A tyrosine sits partway along one helix of our target, offering a flat ring to pack against and a hydroxyl for hydrogen bonding. The protein is a WXG100 family type VII secretion target from Eubacteriales, and we approach it with a helical minibinder of 78 residues. All the structures and binding outcomes here are computed, and none has been measured in a lab.

Here is the target: MASGSVVVHDIDSLETYMGVLQAKRDELEGLYGVLSAETSNQGGNWQDPQYDYLKELIDNYSSSAQGQLSELDDSINYISGLIAKLRDL

And here is the starting binder: MEDIEKRIKEARELLEKAKLSEGKKKLVELLLDSSESLVEDIEPYAKSEDEELRKLVKKIISTEYSQLKAIKKFLEKV

Predicted starting complex, target first:
């Protein structure tokens, strides 16, 4: 049984992974748009006590959103560079 | 690190018990689905031979773990 957890990458698998990350980045931007719209729809109405708790959750989630998108972008940029290096071999 | 899939499953169980309207449950479910999908797609690369790629993936997972913790706290309040 293989005890090592190391995954060795080739160019094709890295290109596939980069595509997955780009799609996830777009998905996350869309999700944050949905969350923003929901808080705007509820912002002027205090008839639902659970709204305050949900708004707190969404605000906390949104405050980390820019970092999360940046982390995805950092990975995409790094993988692009890695592919370029592998092709120059 | 920790089995984030197990923690997502725990959060889903809390969501099922939560006294939330259907619309609010769907919102939280979107957050959990997003986390699960992202972790599933990137998790193999946490085992990459490339050290920098491993670090980048682990940062993303760490952010997901923090967001999941906030979701769990919310669900425990309702």
């Amino acid at each position: 049984m293989a005890s090592g957890s190391v995954v060795v990458h080739d160019i094709d698998s890295l290109e596939t992974y980069m595509g997955v990350l780009q799609a996830k980045r777009d998905e996350l931007e869309g999700l944050y748009g949905v969350l923003s719209a929901e808080t705007s729809n509820q912002g002027g109405n205090w008839q639902d006590p659970q709204y305050d708790y949900l708004k707190e959750l969404i605000d906390n989630y949104s405050s980390s959103a820019q970092g999360q998108l940046s982390e995805l972008d950092d990975s995409i940029n790094y993988i692009s560079g890695l592919i370029a290096k592998l092709r120059d071999l | 690190m920790e089995d984030i899939e197990k923690r997502i499953k725990e959060a889903r169980e809390l969501l099922e018990k939560a006294k939330l309207s259907e619309g609010k449950k769907k919102l939280v479910e979107l957050l959990l689905d997003s986390s699960e999908s992202l972790v599933e797609d990137i998790e193999p690369y946490a085992k990459s031979e490339d050290e920098e790629l491993r670090k980048l993936v682990k940062k993303i997972i760490s952010t997901e773990y923090s967001q999941l913790k906030a979701i769990k706290k919310f669900l425990e309040k309702v």

That tyrosine is the target's Tyr61. The binder lays its second and third helices along the target's helices, and the loop between them reaches the target's N-terminal stretch around Val7. Every change is made to the binder, and each variant is built on the best design so far and compared with it.

We begin with tyrosine 45 to methionine and aspartate 50 to arginine. Here is the prediction: binding is sharply down. Tyr45, in the second helix, packs against the target's His9 and Tyr17, while Asp50, in the loop, hydrogen bonds to the target's Tyr78. The variant has no reliable placement on the target, so we cannot tell which substitution matters more.

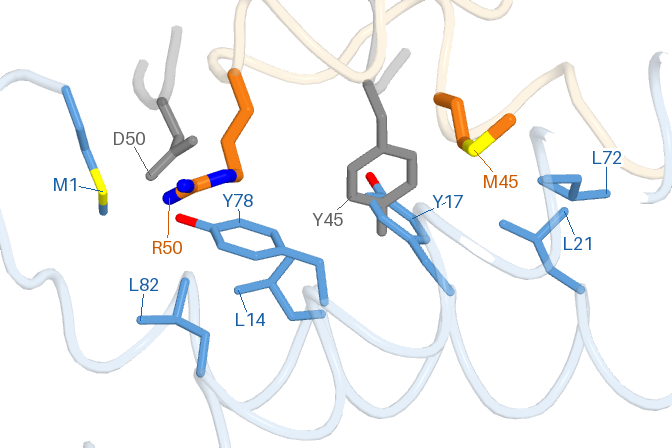
Tyrosine 45 to methionine and aspartate 50 to arginine near the target's Tyr17 and Tyr78, with old side chains gray, new ones orange and target residues blue. Throughout, dashed lines are the polar contacts of just the one model drawn; the text counts only contacts that most of the models share.

Now take serine 35 to aspartate and glutamate 64 to glutamine. This binder is predicted to hold the target more tightly. Ser35 has no steady partner, but aspartate hydrogen bonds to the target's Tyr61, as the backbone of binder Leu31 now does too. Gln64 gives up glutamate's hydrogen bond to the target's Gln68. A carboxylate is a good acceptor for a tyrosine hydroxyl, so Asp35 is the likelier contributor, though it is not tested alone. We carry both forward.

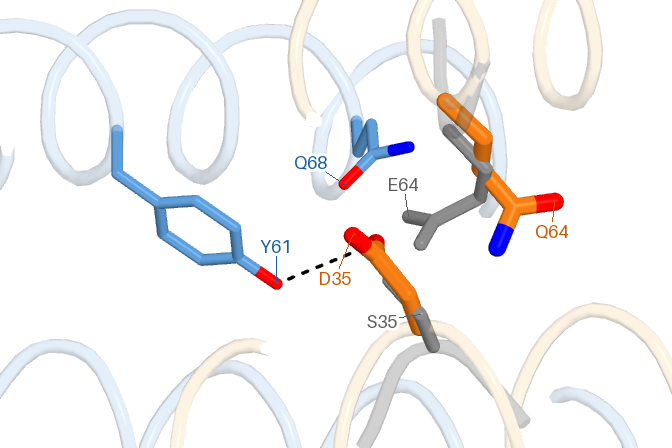
Serine 35 to aspartate and glutamate 64 to glutamine, with the target's Tyr61 and Gln68.

With glutamate 49 to tyrosine and phenylalanine 74 to leucine, computed binding is far worse than that of the best design so far. Glu49 pairs its backbone with the target's Val7, and Phe74, late in the third helix, rests on the target's Tyr53, Leu54 and Leu57. No dependable complex emerges, perhaps because opposite ends of the interface are disturbed together.

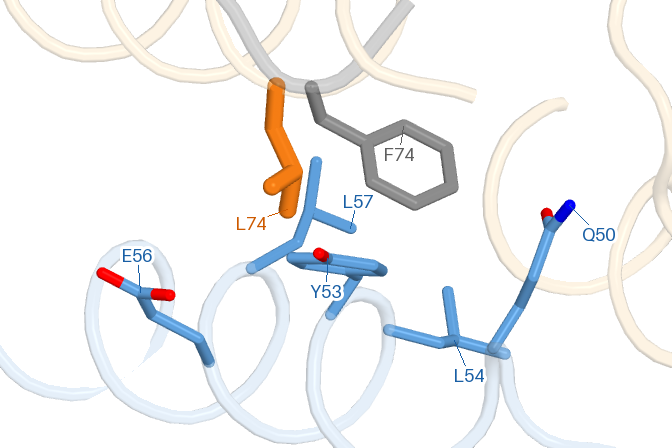
Phenylalanine 74 to leucine, beside the target's Tyr53, Leu54 and Leu57.

The binder bearing leucine 31 to methionine, serine 34 to asparagine and isoleucine 60 to phenylalanine is expected to engage the target less tightly. Asn34 gains a hydrogen bond to the target's Tyr61, but Met31 loses the backbone bond to it. Phe60 trades the target's Glu71 for Gln68, and binder Leu53 and Leu56 leave the target's Tyr78. The larger ring may be shifting the third helix.

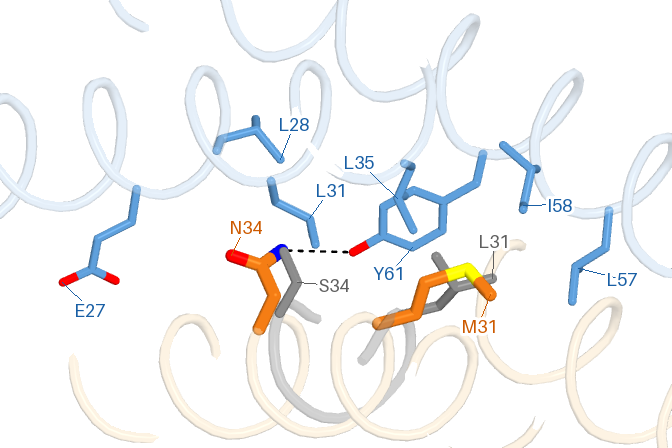
Leucine 31 to methionine and serine 34 to asparagine, among the target's Leu31, Leu35, Leu57 and Tyr61.

In the variant with leucine 31 to tyrosine and serine 48 to phenylalanine, predicted recognition is much poorer. Binder Leu31 nestles among the target's Leu35, Leu57 and Tyr61, whereas tyrosine keeps only Tyr61, suggesting a poor fit to this greasy patch. In the loop, Phe48 touches the target's Val8 but cannot replace serine's hydrogen bond to the target's His9.

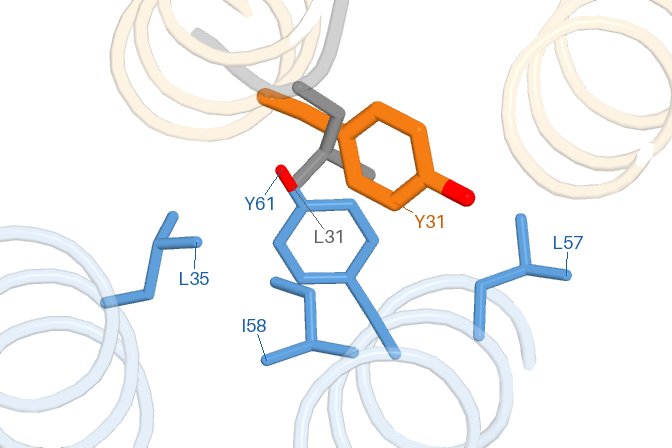
Leucine 31 to tyrosine, with the target's Leu35, Leu57, Ile58 and Tyr61.

Lysine 24 to arginine, leucine 31 to methionine and isoleucine 60 to phenylalanine are together predicted to be detrimental. Arg24 keeps the salt bridge to the target's Asp48 and adds contacts with its Gln50 and Tyr51. But Met31 again loses the backbone bond to the target's Tyr61, and Phe60 again leaves the target's Glu71, which casts suspicion on that recurring pair.

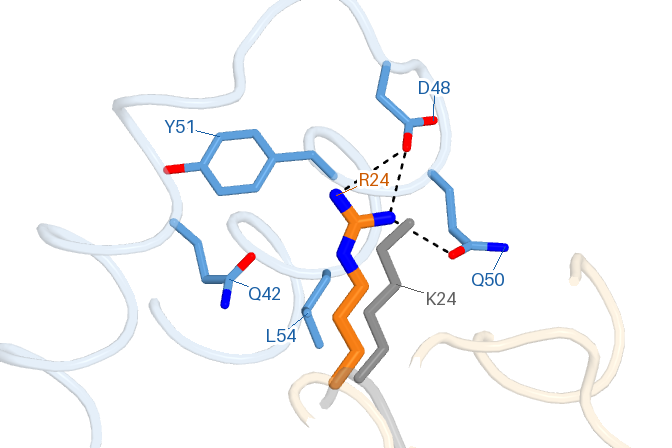
Lysine 24 to arginine, with the target's Asp48, Gln50, Tyr51 and Leu54.

For glutamine 64 to phenylalanine, glutamine 67 to histidine and valine 78 to alanine, the computed call is that binding falls steeply. Phe64, like glutamine, only grazes the target's Gln68. His67 keeps a hydrogen bond to the target's Ser64 but drops the one to Gln68, and the short Ala78 hardly reaches the target's Gln50. Binder Leu31 also loses its backbone bond to the target's Tyr61, so several losses may be adding up.

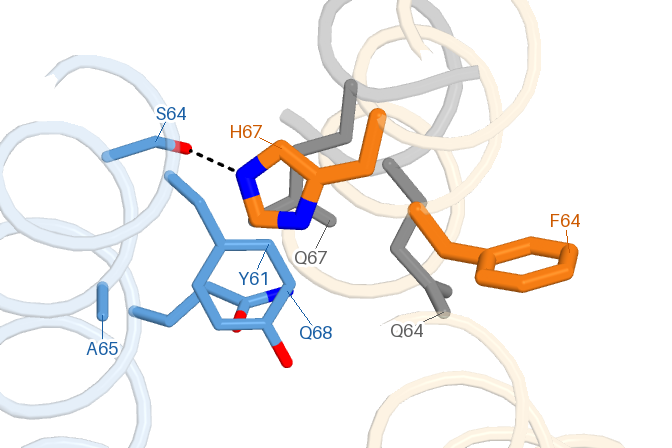
Glutamine 67 to histidine and glutamine 64 to phenylalanine, facing the target's Tyr61, Ser64 and Gln68.

As for leucine 20 to valine, isoleucine 42 to methionine and glutamate 52 to aspartate, the variant is predicted to bind far more loosely. Leu20 merely brushes the target's Gln50, Ile42 does the same at Tyr17 and Leu21, and Glu52 lies against the target's Tyr78. These modest contacts do not explain why the variant finds no convincing position.

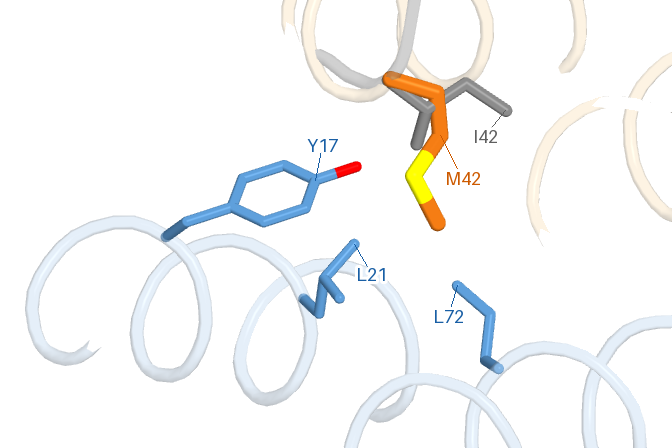
Isoleucine 42 to methionine, overlaid on the earlier design's pose near the target's Tyr17, Leu21 and Leu72.

After aspartate 41 to isoleucine, glutamine 64 to arginine and glutamine 67 to methionine, modelled binding is about on par with the best design so far. Ile41 gives up a salt bridge to the target's Lys24 but adds packing on its Tyr17. Met67 loses glutamine's hydrogen bonds, while Arg64 makes one to the target's Gln68. Gains and losses seem to cancel, and we keep none of these changes.

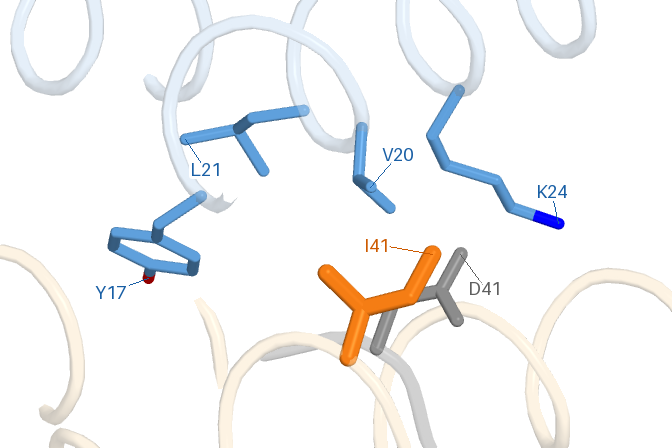
Aspartate 41 to isoleucine, with the target's Tyr17, Val20 and Lys24.

Bearing lysine 47 to tyrosine, isoleucine 60 to histidine and threonine 63 to isoleucine, the binder is expected to grip less tightly. Tyr47 loses the backbone pairing with the target's Val7, and Ile63 lacks the hydroxyl that bonds to the target's Glu71. His60 finds a hydrogen bond to the target's Ser75, apparently too little to compensate.

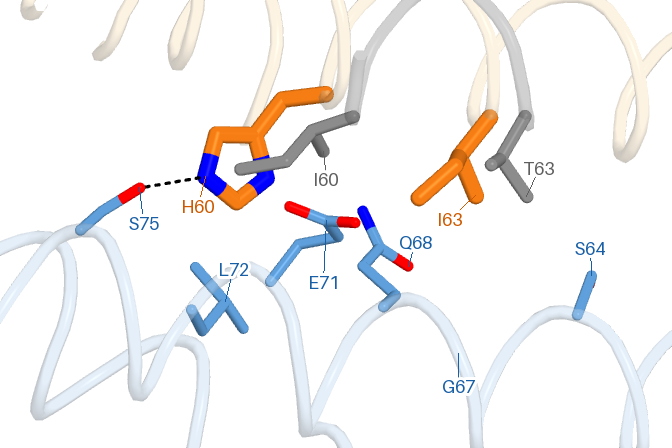
Isoleucine 60 to histidine and threonine 63 to isoleucine, along the target's Gln68, Glu71, Leu72 and Ser75.

With lysine 24 to tryptophan and leucine 53 to tyrosine, predicted recognition is far poorer. Tryptophan has no charge to offer the target's Asp48, and tyrosine may be too bulky where Leu53 meets the target's Tyr78 and Ile79. Both are inferences, since the variant settles into no trustworthy arrangement.

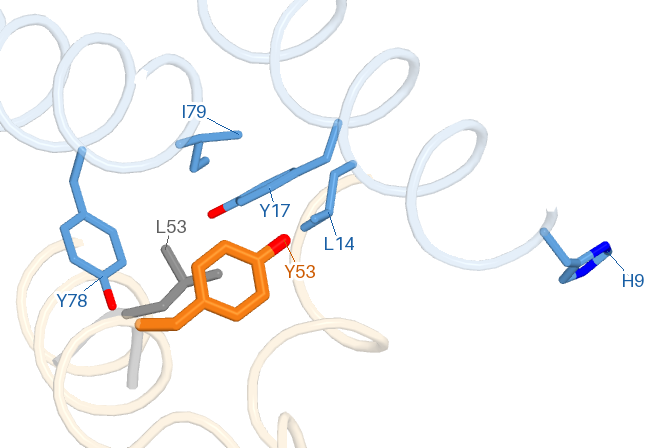
Leucine 53 to tyrosine, near the target's His9, Tyr17, Tyr78 and Ile79.

Lysine 24 to arginine, serine 34 to asparagine and glutamate 52 to lysine are, as a set, predicted to benefit binding. Arginine's broad, charged head keeps the target's Asp48 and hydrogen bonds to its Gln50 and the backbone of Gln42. Asn34 turns serine's glancing touch into a hydrogen bond with the target's Tyr61, while Lys52 packs on the target's Tyr78 as glutamate does. Arg24 and Asn34 each appeared earlier alongside Met31 and Phe60, which may have masked their value. We carry all three changes forward.

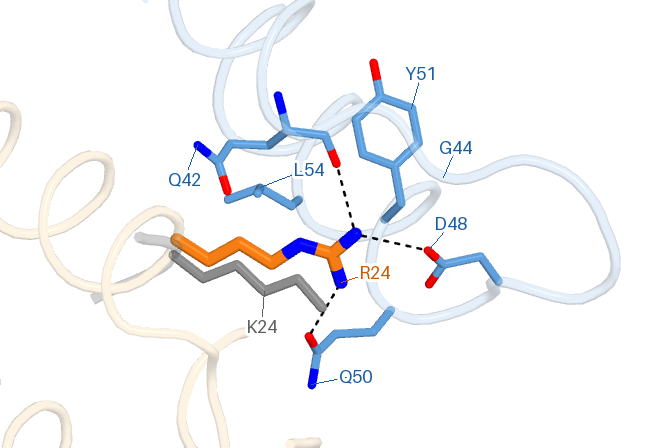
Lysine 24 to arginine, among the target's Gln42, Asp48, Gln50 and Tyr51.

Here is the prediction for leucine 30 to methionine, glutamate 49 to threonine and leucine 56 to asparagine: binding is up. The longer Met30 reaches the target's Val34 as well as Leu35. Glu49 has only a light touch by this point, whereas Thr49 bonds to the backbone of the target's Val7 and packs on Val8. Asn56 swaps packing on the target's Asp74 and Ser75 for a hydrogen bond to Ser75, a sensible match for a polar surface. Any of these could contribute, and all are kept.

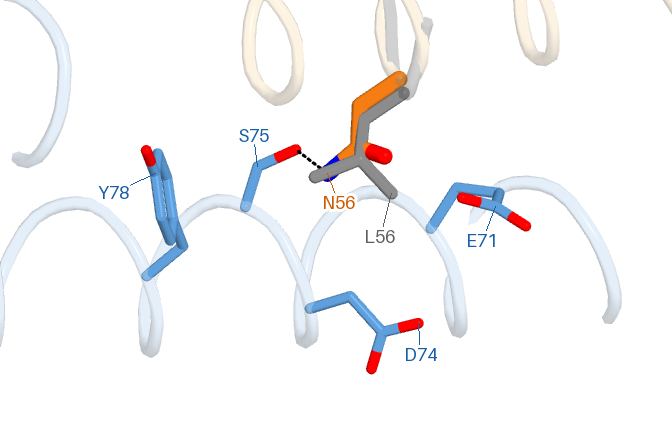
Leucine 56 to asparagine, with the target's Asp74, Ser75 and Tyr78.

Now consider leucine 31 to methionine and isoleucine 60 to phenylalanine by themselves. This binder is predicted to hold the target more loosely. Met31 keeps leucine's partners, but position 60 loses its backbone hydrogen bond to the target's Gln68, and distant binder Arg24 lets go of the target's Gln42. The pair may subtly alter how the binder sits.

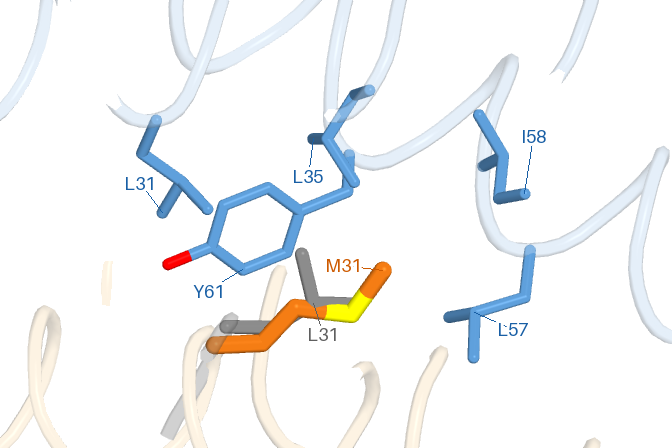
Leucine 31 to methionine, with the target's Leu35, Leu57, Ile58 and Tyr61.

After lysine 19 to asparagine, leucine 38 to phenylalanine and asparagine 56 to lysine, computed binding is worse. Asn19 preserves the backbone bond to the target's Gln50, and Phe38 extends from the target's Lys24 to its Leu28 and Leu72. However, Lys56 packs without hydrogen bonding to the target's Ser75, and binder Arg24 loses its bonds to the target's Gln42. Those losses may outweigh the added packing.

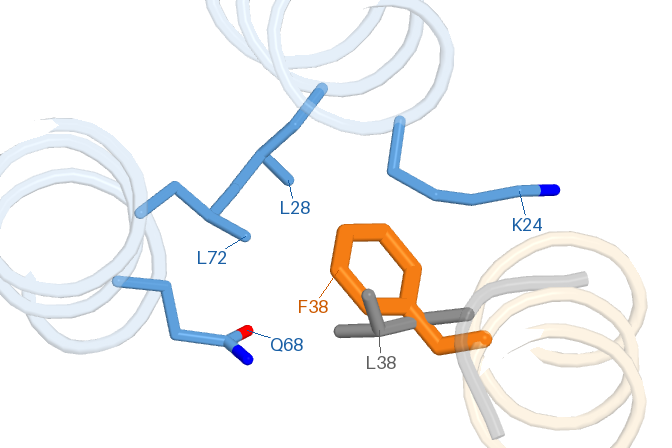
Leucine 38 to phenylalanine, near the target's Lys24, Leu28 and Leu72.

The binder bearing leucine 31 to methionine, leucine 38 to phenylalanine and isoleucine 60 to phenylalanine is expected to engage about as tightly as the best design so far. Met31 holds its contacts, while Phe60 leaves the target's Gln68. Phe38 is the only addition to the pair we saw by itself, so it appears to offset their cost, perhaps by reaching the target's Leu72. With no net gain, the variant is set aside.

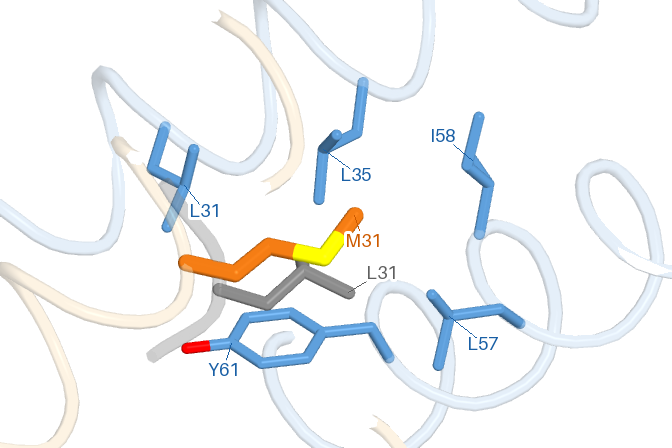
Leucine 31 to methionine, amid the target's Leu31, Leu35, Leu57 and Tyr61.

In the variant with leucine 53 to isoleucine, threonine 63 to arginine and glutamine 67 to isoleucine, modelled recognition is much poorer. Arg63 gains a salt bridge to the target's Glu71, but Ile53 loses the target's His9, and Ile67 cannot hydrogen bond to the target's Ser64 or Gln68. Since Met67 also lacks those bonds and its variant held level, their loss is probably not the whole story.

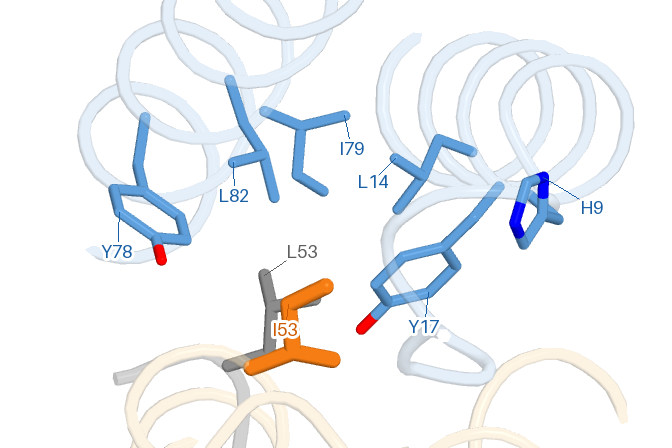
Leucine 53 to isoleucine, with the target's His9, Tyr78 and Ile79.

Leucine 38 to glutamate, proline 44 to serine and asparagine 56 to aspartate are predicted to be detrimental together. Glu38 scarcely meets the target's Lys24, despite their opposite charges, and Ser44 loses proline's faint contact with the target's Val7. Asp56 keeps the bond to the target's Ser75 but puts a negative charge beside its Asp74, a likely source of repulsion.

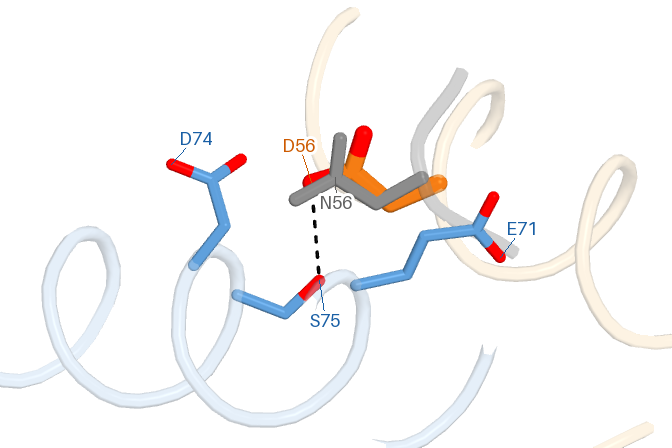
Asparagine 56 to aspartate, beside the target's Glu71, Asp74 and Ser75.

The best design overall therefore carries Arg24, Met30, Asn34, Asp35, Thr49, Lys52, Asn56 and Gln64. It is predicted to bind far better than the starting design, with a confidently modelled interface.

Here is its sequence: MEDIEKRIKEARELLEKAKLSEGRKKLVEMLLDNDESLVEDIEPYAKSTDEKLRKNVKKIISTQYSQLKAIKKFLEKV

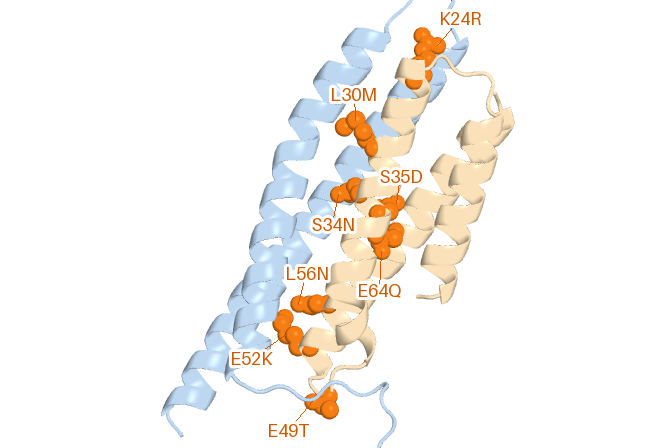
The whole final complex, with the target pale blue, the binder pale orange and side chains that differ from the start as orange spheres.

So what does this target want? At the center, the predictions favor hydrogen-bonding partners for its Tyr61, supplied by binder Asn34 and Asp35. Beside them belong nonpolar side chains: binder Leu27, Met30 and Leu31 cover the patch around the target's Leu35, and Phe74 rests on its Tyr53, Leu54 and Leu57. At one end, arginine at binder position 24 suits the target's Gln42, Asp48 and Gln50. At the other, binder Lys47, Ser48 and Thr49 hold the target's Val7 to His9, with Tyr45, Asp50 and Leu53 engaging the nearby tyrosines. Along the third helix, the favored pattern is neutral, polar Asn56 and Gln67 on either side of Ile60.

The predictions argue against aromatic rings at binder positions 24, 31 and 53 or at 47 through 49, against pairing Met31 with Phe60 on their own, and against a negative charge near the target's Asp74. Because the changes come in groups, these preferences are firmer for the combinations than for any single residue.